# Editing a nanobody against lactoylglutathione lyase

The site on lactoylglutathione lyase posed a mixed chemical problem: aromatic and aliphatic side chains lay among polar and charged groups, across both strands and loops. A binder, here a 125-residue nanobody, had to cover the oily surface without stranding those groups. All structures and binding outcomes were computed, and no affinity was measured.

Target sequence: MKFCWTTVTVADMERSLAFYCGVLGLEAAKRYPAGPGVEIAFLGTGETKLELICRADEKDIRIGGHISVGFEVESLDETMRRLAAKGVAVHSGPFQPNEHIRFFFVLDPDGLKVQLVENIG

Starting nanobody: DVQLVESGGGLVQPGGSLRLSCAASGRTFSSRSMGWFRQAPGKEREFVVAITPDGSTVDAVSLEGRFTISRDNAKNTVYLQINSLRPEDTAVYYCASSRYSGPNFDWGEDEMDYWGQGTLVTVSS

This is the structural model for those sequences.
């Protein structure tokens, strides 16, 4: 058994792709229509993917506050500078619980918490 | 219900030190994470430091280690030691409580269940 992707329903595909690809730098591996008024995109090049599903008739997206998705970055400081330059506000952090890890959170366009993580060793 | 009461605020000189206390009421203090937040005039409330039930601590990276949290479960009290005080540290300091049990969770203010009323720290310019 392998963990292959997490699926997130989004209100607006273009806005979500601008965030995940344009701001965070993820690669859109696939993007295709999946039926009338339904579009799917798969993001990332690693072992696991983020799947975005946009339905034209579903605009009231309620993610809740008890889930987040995490992406590892090479430098937290550089990531914070880049996101600030692109107008993305820090939701919370940065936090450092020990000498091996730092992280902060932002919100995606639909309110999903996105954790950006630097593993230091 | 948990009630939190901060004390120890006051006027201090730049470069000085100050120790804040937060007295907690409630039978579950030893199982809760405790944190300190602050709100400077005209700014949003920000995370300072937190301590888990097992004594692990989580620092705000931007504050460069000048803030140290400790807890005394026998006295139901959490402490904040503030060193090398700067005028920018002038703020109302809040004690907060959460059910978080691990150091790797989101320590944002929206994850805190209970708040004290705050204690004012003024660093003279």
């Amino acid at each position: 058994m392998k963990f292959c992707w997490t699926t997130v329903t989004v209100a607006d595909m273009e806005r979500s792709l601008a965030f995940y690809c344009g701001v965070l730098g993820l690669e859109a591996a696939k993007r295709y229509p999946a039926g009338p008024g339904v579009e799917i995109a798969f993001l990332g090049t690693g072992e696991t993917k983020l799947e975005l599903i946009c339905r034209a008739d579903e605009k009231d997206i309620r993610i809740g506050g008890h889930i987040s998705v995490g992406f590892e970055v090479e430098s937290l400081d550089e990531t914070m500078r880049r996101l600030a330059a692109k107008g993305v506000a820090v939701h919370s952090g940065p936090f450092q619980p020990n000498e091996h890890i730092r992280f902060f959170f932002v919100l995606d366009p639909d309110g999903l918490k996105v954790q950006l993580v630097e593993n230091i060793g | 219900d948990v009630q939190l009461v901060e004390s120890g605020g006051g006027l201090v000189q730049p470069g000085g030190s100050l120790r804040l206390s937060c007295a907690a009421s409630g039978r579950t203090f030893s199982s809760r994470s405790m944190g300190w937040f602050r709100q400077a005039p005209g700014k949003e409330r920000e995370f300072v430091v937190a301590i888990t039930p097992d004594g692990s601590t989580v620092d705000a990276v931007s504050l460069e280690g000048r803030f140290t949290i400790s807890r005394d479960n026998a006295k139901n009290t959490v402490y904040l030691q503030i060193n090398s005080l700067r005028p920018e540290d002038t703020a109302v300091y809040y004690c907060a409580s959460s059910r978080y049990s691990g150091p790797n969770f989101d320590w944002g203010e929206d994850e805190m269940d209970y708040w004290g009323q705050g204690t004012l720290v003024t660093v003279s310019s």

Residues are numbered sequentially along each chain, not by an antibody scheme. Every edit was made in the nanobody, and each trial was compared with the reference, the best design up to that point.

## Trial 1

Glycine was put in place of Asp54 in CDR2, with serine in place of Arg99 and phenylalanine in place of Asn104 in CDR3. Only Asn104 had touched the target, grazing Ile101, Phe103 and Gln115.

The result was a predicted gain, and all three edits entered the reference. Phe104 packed against the target's Pro97, Ile101 and Phe103, while its backbone hydrogen-bonded to Gln115. Gly54 and Ser99 made no steady contact, and the binder's Asp110 lost its hydrogen bond to target His91. Covering the apolar patch plausibly helped, although no edit was isolated.

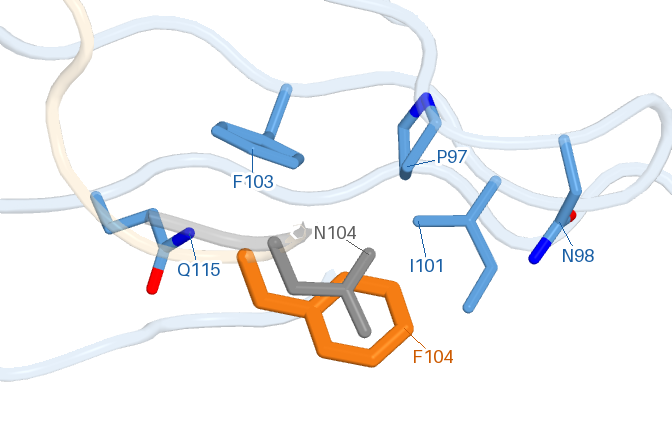
Phenylalanine in place of Asn104 near Pro97, Ile101, Phe103 and Gln115, with the old side chain gray, the new one orange and target residues blue. Only one of the repeated predictions is pictured each time, with dashes for its possible hydrogen bonds; the text follows the consensus of the predictions, so the two can differ.

## Trial 2

Isoleucine went in place of both Pro103 and Asp106 in CDR3. Pro103 had brushed the target's Pro97 and Phe103. Asp106 had hydrogen-bonded to target Ser92, packed against Phe105 and Lys113, and formed a salt bridge with that lysine.

Predicted affinity fell sharply, and the pair was rejected. No reliable pose emerged. Isoleucine can supply neither of the aspartate's polar interactions, a likely cost, though the proline edit may have contributed.

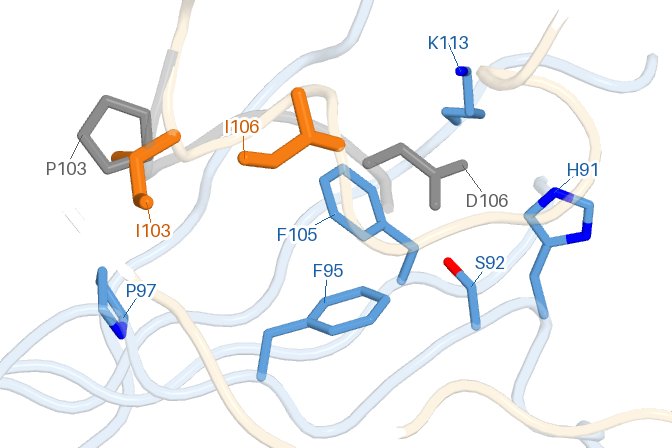
Isoleucine in place of Pro103 and Asp106, laid onto the reference pose near target Ser92, Pro97, Phe105 and Lys113.

## Trial 3

This trial placed aspartate in place of Val58 in CDR2 and tyrosine in place of Trp107 in CDR3. Both original residues had rested against target Phe95, and Val58 also against Pro97.

The variant was far less likely to bind, by the model, and was dropped. Its placement was uncertain. A charge beside apolar rings and a smaller aromatic cover for Phe95 could each have been responsible.

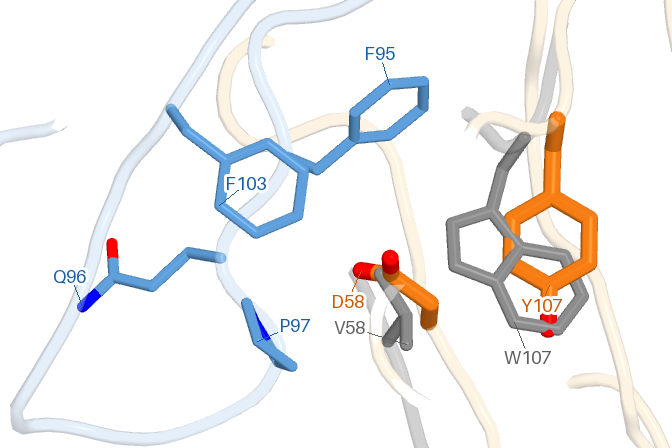
Aspartate in place of Val58 and tyrosine in place of Trp107, near target Phe95 and Pro97.

## Trial 4

Isoleucine in place of Pro103 was tested alone. The proline had only skimmed the target's Pro97 and Phe103.

The modelled interface deteriorated, so proline stayed. Ile103 packed against target Pro97, while the binder's Val61 gained contact with target Gln96 and Asp110 regained its bond to His91. These added contacts did not explain the loss; proline may have helped shape the loop. The larger loss in trial 2 now pointed toward the removal of Asp106.

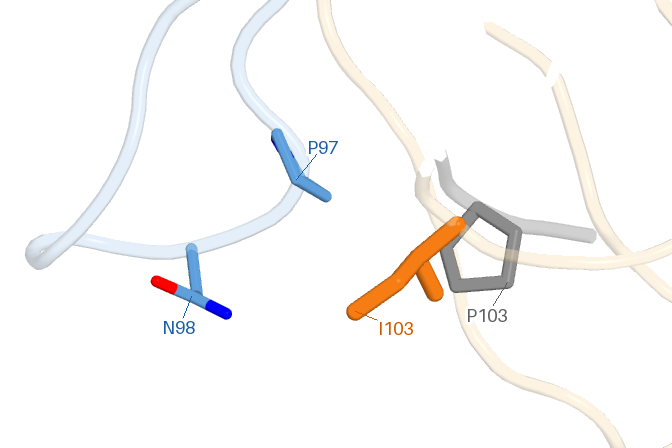
Isoleucine in place of Pro103, beside target Pro97 and Asn98.

## Trial 5

Tyrosine was introduced in place of Asp59, a CDR2 residue whose backbone had hydrogen-bonded to the backbone of target Gln96.

Predicted affinity was essentially unchanged, and the reference stood. Tyr59 made the same bond, as would be expected of an interaction that does not use the side chain.

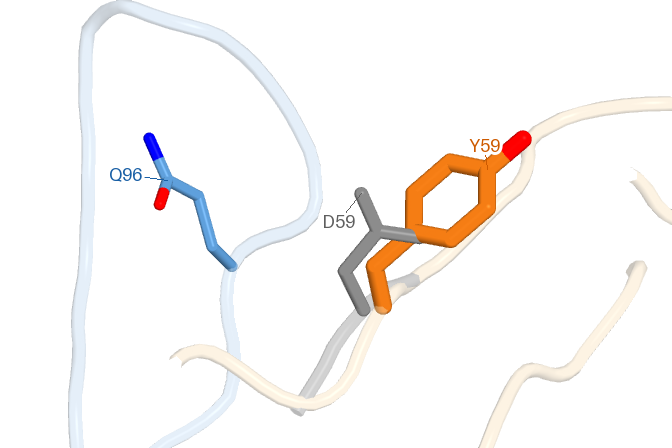
Tyrosine in place of Asp59, beside target Gln96.

## Trial 6

CDR3 received arginine in place of Tyr100 and tyrosine in place of Gly108. Tyr100 had lightly touched target His66, and Gly108 had just reached Ser92 and Phe95.

A large predicted loss followed, and neither edit was kept. The model could not place the binder with confidence. A ring at position 108 may have crowded the interface, or arginine may have been unwelcome near target Lys113.

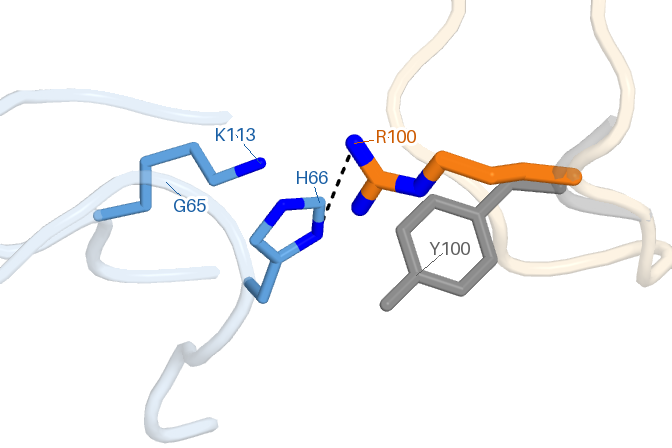
Arginine in place of Tyr100, with target Gly65, His66 and Lys113.

## Trial 7

Tyrosine in place of Asp59 was combined with leucine in place of Phe104. Asp59 had made the backbone bond to target Gln96; Phe104 had covered Pro97, Ile101 and Phe103 and bonded to Gln115.

The model rated binding about the same, and the reference was retained. Both backbone hydrogen bonds persisted. Leu104 no longer packed against Pro97 but still covered Ile101 and Phe103, suggesting that a large aliphatic group could substitute for the ring.

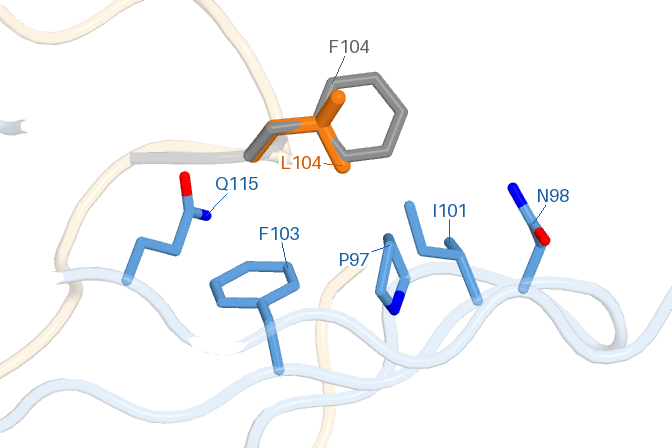
Leucine in place of Phe104, near target Pro97, Ile101, Phe103 and Gln115.

## Trial 8

The edits were serine in place of Tyr100, histidine in place of Phe104 and tyrosine in place of Asp106. The original residues had respectively grazed target His66, covered the patch around Ile101, and engaged Ser92, Phe105 and Lys113.

This combination was expected to reduce affinity greatly and was discarded. No dependable pose was found. It removed the charge paired with Lys113 and brought a more polar ring to the apolar patch, and either could have been costly.

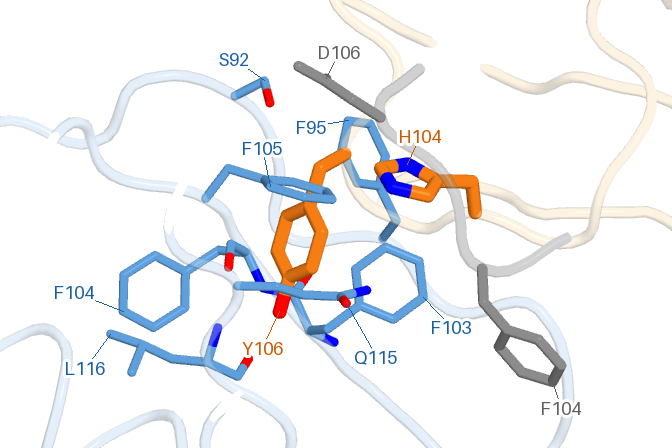
Histidine in place of Phe104 and tyrosine in place of Asp106, laid onto the reference pose near target Ser92, Phe103, Phe105 and Gln115.

## Trial 9

Leucine went in place of Pro103 and alanine in place of Phe104. Both had touched the target's Pro97 and Phe103, the proline faintly and the phenylalanine firmly, with the latter also covering Ile101.

Predicted affinity fell, and the edits were set aside. Leu103 packed against target Pro97. Ala104 kept the backbone bond to Gln115 but lost the packing. Either edit could account for the decline, since replacing the proline alone had already been unfavorable.

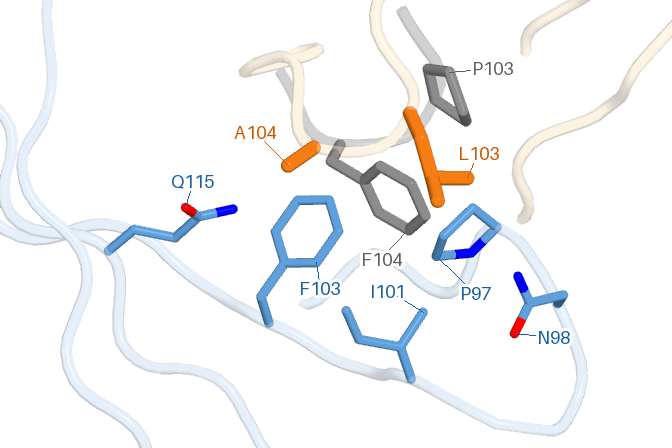
Leucine in place of Pro103 and alanine in place of Phe104, near target Pro97, Ile101 and Phe103.

## Trial 10

CDR2 received isoleucine in place of Thr57 and serine in place of Val58. Thr57 had brushed target Gln96 and Pro97, while Val58 had packed against Phe95 and Pro97.

The modelled interface deteriorated severely, leaving the reference as it was. No convincing pose remained. As in trial 3, a polar residue had displaced the valine, which suggested a need for apolar contact there, although both trials carried another edit.

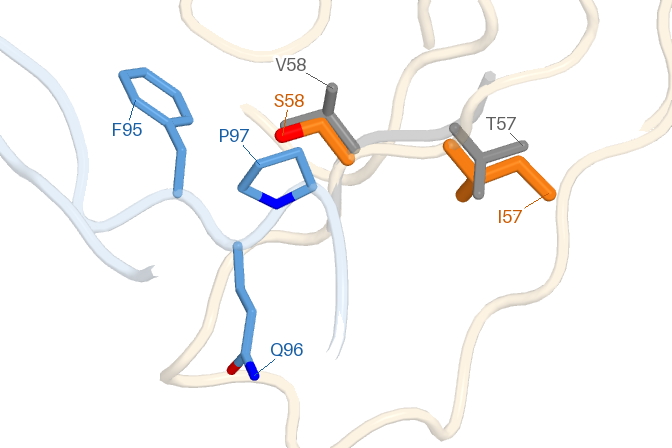
Isoleucine in place of Thr57 and serine in place of Val58, near target Phe95, Gln96 and Pro97.

## Trial 11

Arginine was put in place of Ser31 in CDR1 and isoleucine in place of Tyr100 in CDR3. Ser31 had made no steady contact, and Tyr100 had only grazed target His66.

The variant was more likely to bind, by the model, and became the reference. Neither new residue touched the target consistently, so the contacts did not explain the gain. Tyr100 was evidently replaceable, which cast more suspicion on the accompanying edits in trials 6 and 8.

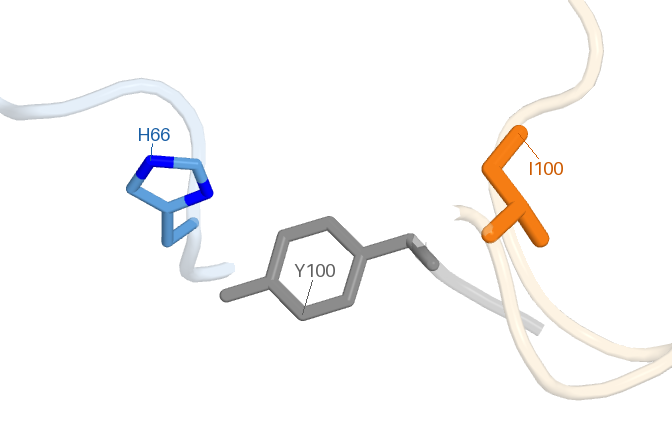
Isoleucine in place of Tyr100, with target His66.

## Trial 12

Aspartate went in place of Gly108 and asparagine in place of Glu111, both in CDR3. Gly108 had skimmed target Ser92 and Phe95, and Glu111 had formed a salt bridge with Lys113.

Predicted affinity fell steeply, and both edits were abandoned. The binder had no well-defined placement. Neutral asparagine could not preserve the salt bridge, and aspartate may have crowded position 108; these effects were not separated.

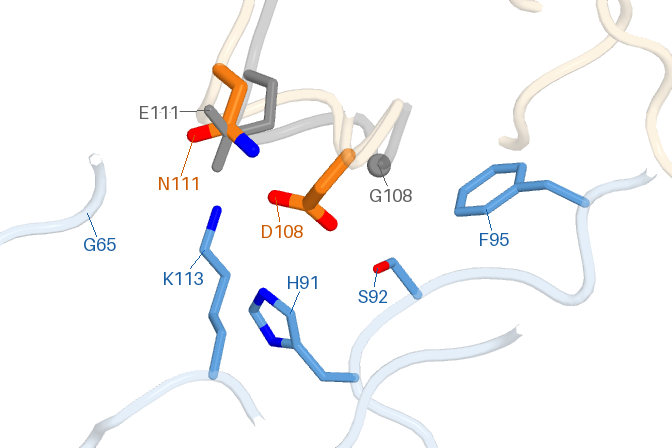
Aspartate in place of Gly108 and asparagine in place of Glu111, near target Ser92, Phe95 and Lys113.

## Trial 13

The sole edit was serine in place of Asp106, which had contacted the target's Ser92, Phe105 and Lys113.

It produced a large predicted loss and was rejected. No trustworthy pose was obtained. Serine can hydrogen-bond but is shorter and uncharged, so the carboxylate's reach and its pairing with Lys113 probably mattered, consistent with trials 2 and 8.

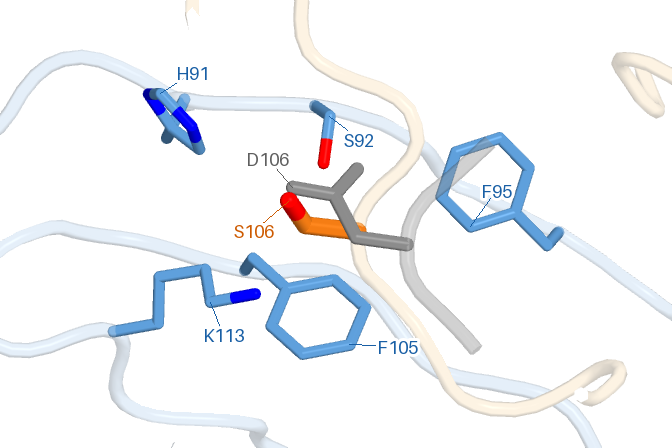
Serine in place of Asp106, near target Ser92, Phe105 and Lys113.

## Trial 14

Valine was tested in place of Gly108, which had lain in light contact with target Ser92 and Phe95.

The model judged binding much less likely, and glycine was retained. The pose was again unresolved. Together with the tyrosine and aspartate variants, this suggested that the position lacked room for a side chain or needed a backbone conformation favored by glycine.

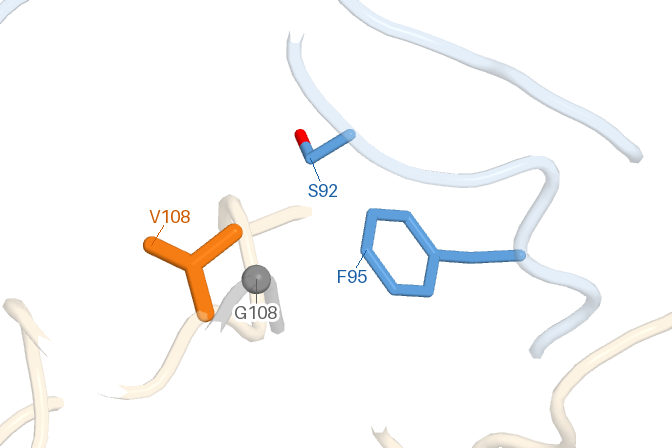
Valine in place of Gly108, beside target Ser92 and Phe95.

## Trial 15

CDR3 received proline in place of Phe104, glutamine in place of Asp106 and isoleucine in place of Gly108. The original residues had respectively covered the target's Ile101 patch, bound Ser92 and Lys113, and brushed Ser92 and Phe95.

The set was expected to reduce affinity drastically and was not kept. The model settled on no credible pose. Edits at 106 and 108 had each been damaging alone, and proline also lacks the backbone NH that may have bonded to target Gln115.

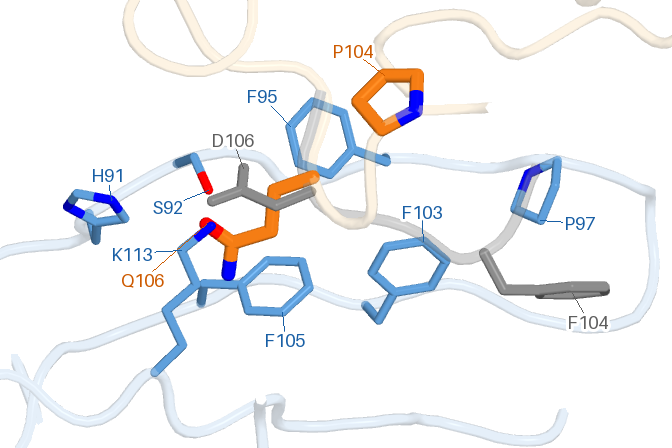
Proline in place of Phe104 and glutamine in place of Asp106, laid onto the reference pose near target Ser92, Phe103, Phe105 and Lys113.

## Trial 16

Alanine was put in place of Asp59, the backbone partner of target Gln96.

The modelled interface held steady, and the reference kept aspartate. Ala59 preserved the hydrogen bond. With small, aromatic and acidic residues all comparable, the side chain appeared to contribute little.

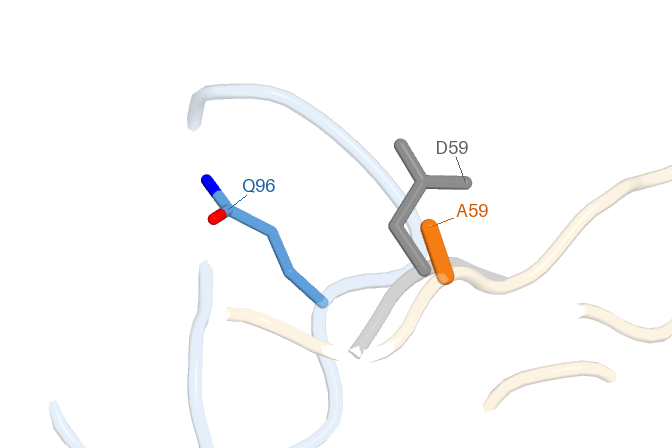
Alanine in place of Asp59, beside target Gln96.

## Trial 17

Glycine went in place of the binder's Phe105, a CDR3 residue that had made only glancing contact with the target's Phe103 and Phe105.

Predicted affinity rose, and the edit joined the reference. Gly105 lightly touched the same target residues and also Phe95. So small a change in contacts offered little explanation, but removing a poorly packed ring may have let the loop settle more comfortably.

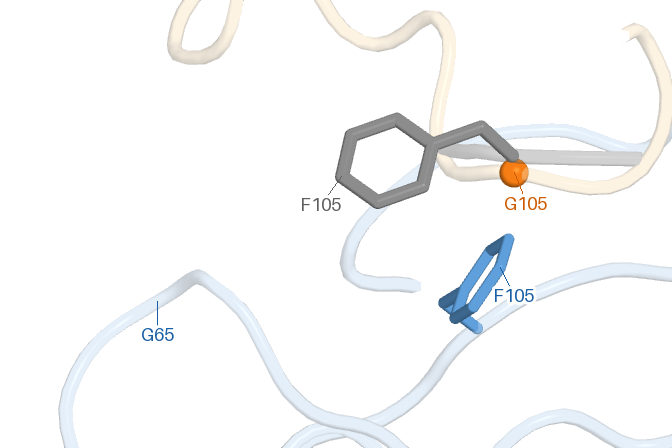
Glycine in place of the binder's Phe105, with target Gly65 and Phe105.

## Trial 18

The CDR3 edits were threonine in place of Ser98, leucine in place of Phe104 and tyrosine in place of Gly105. Ser98 had made no steady contact, Phe104 had covered the target's Pro97, Ile101 and Phe103, and Gly105 had grazed Phe95, Phe103 and Phe105.

The outcome was a predicted loss, and the reference stood. Thr98 stayed clear of the target. Leu104 gave up packing against Pro97 but kept its other contacts, and Tyr105 no longer reached Phe95. Because leucine had been tolerated in trial 7, the restored ring at 105 was a plausible cause, though it was not isolated.

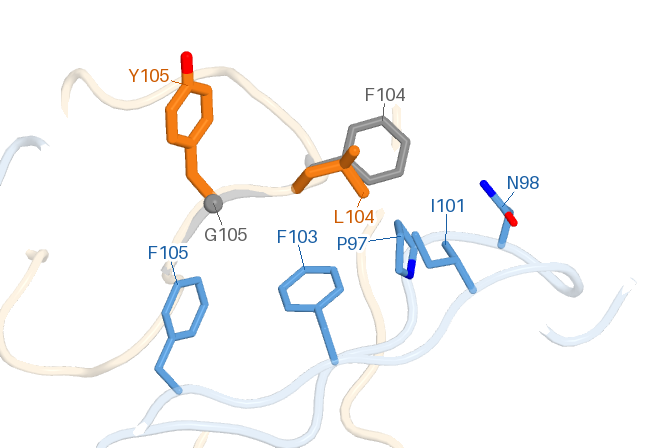
Leucine in place of Phe104 and tyrosine in place of Gly105, near target Pro97, Ile101, Phe103 and Phe105.

## The best design

The design from trial 17 was best overall, with a confidently modelled interface and a large predicted gain over the start. It carried Arg31, Gly54, Ser99, Ile100, Phe104 and Gly105.

Final nanobody: DVQLVESGGGLVQPGGSLRLSCAASGRTFSRRSMGWFRQAPGKEREFVVAITPGGSTVDAVSLEGRFTISRDNAKNTVYLQINSLRPEDTAVYYCASSSISGPFGDWGEDEMDYWGQGTLVTVSS

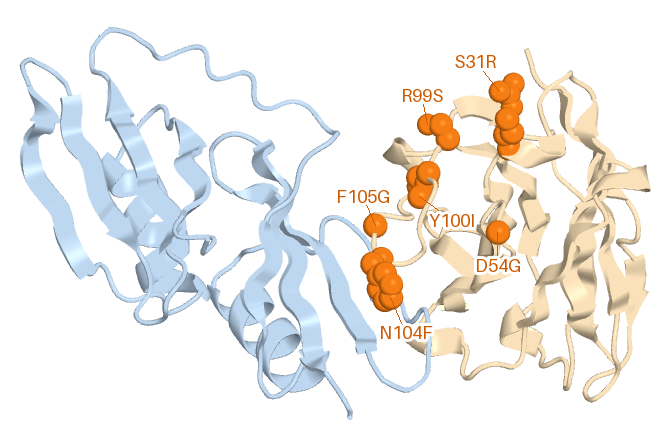
The whole final complex, with the target pale blue, the binder pale orange and the side chains that differ from the start as orange spheres.

## What the predictions favored at this site

The predictions favored apolar cover for the target's exposed rings. The binder's Phe47, Val58, Val61 and Trp107 gathered around target Phe95, with Val61 also contacting Pro94 and Arg102. A large hydrophobic residue at binder position 104, phenylalanine or leucine, suited target Ile101 and Phe103.

Acidic side chains were favored opposite target Lys113: Asp106 most clearly, and Glu111 on less direct evidence. Backbone hydrogen bonds from binder positions 59, 61 and 104 to target Gln96, Pro94 and Gln115 completed the interface, with position 59 accepting varied side chains.

Within CDR3, the model preferred proline at 103 and glycine at 105 and 108. Its results argued against removing the carboxylate at 106, adding bulk at 108 or an aromatic ring at 105 and, more tentatively, placing a polar residue at 58.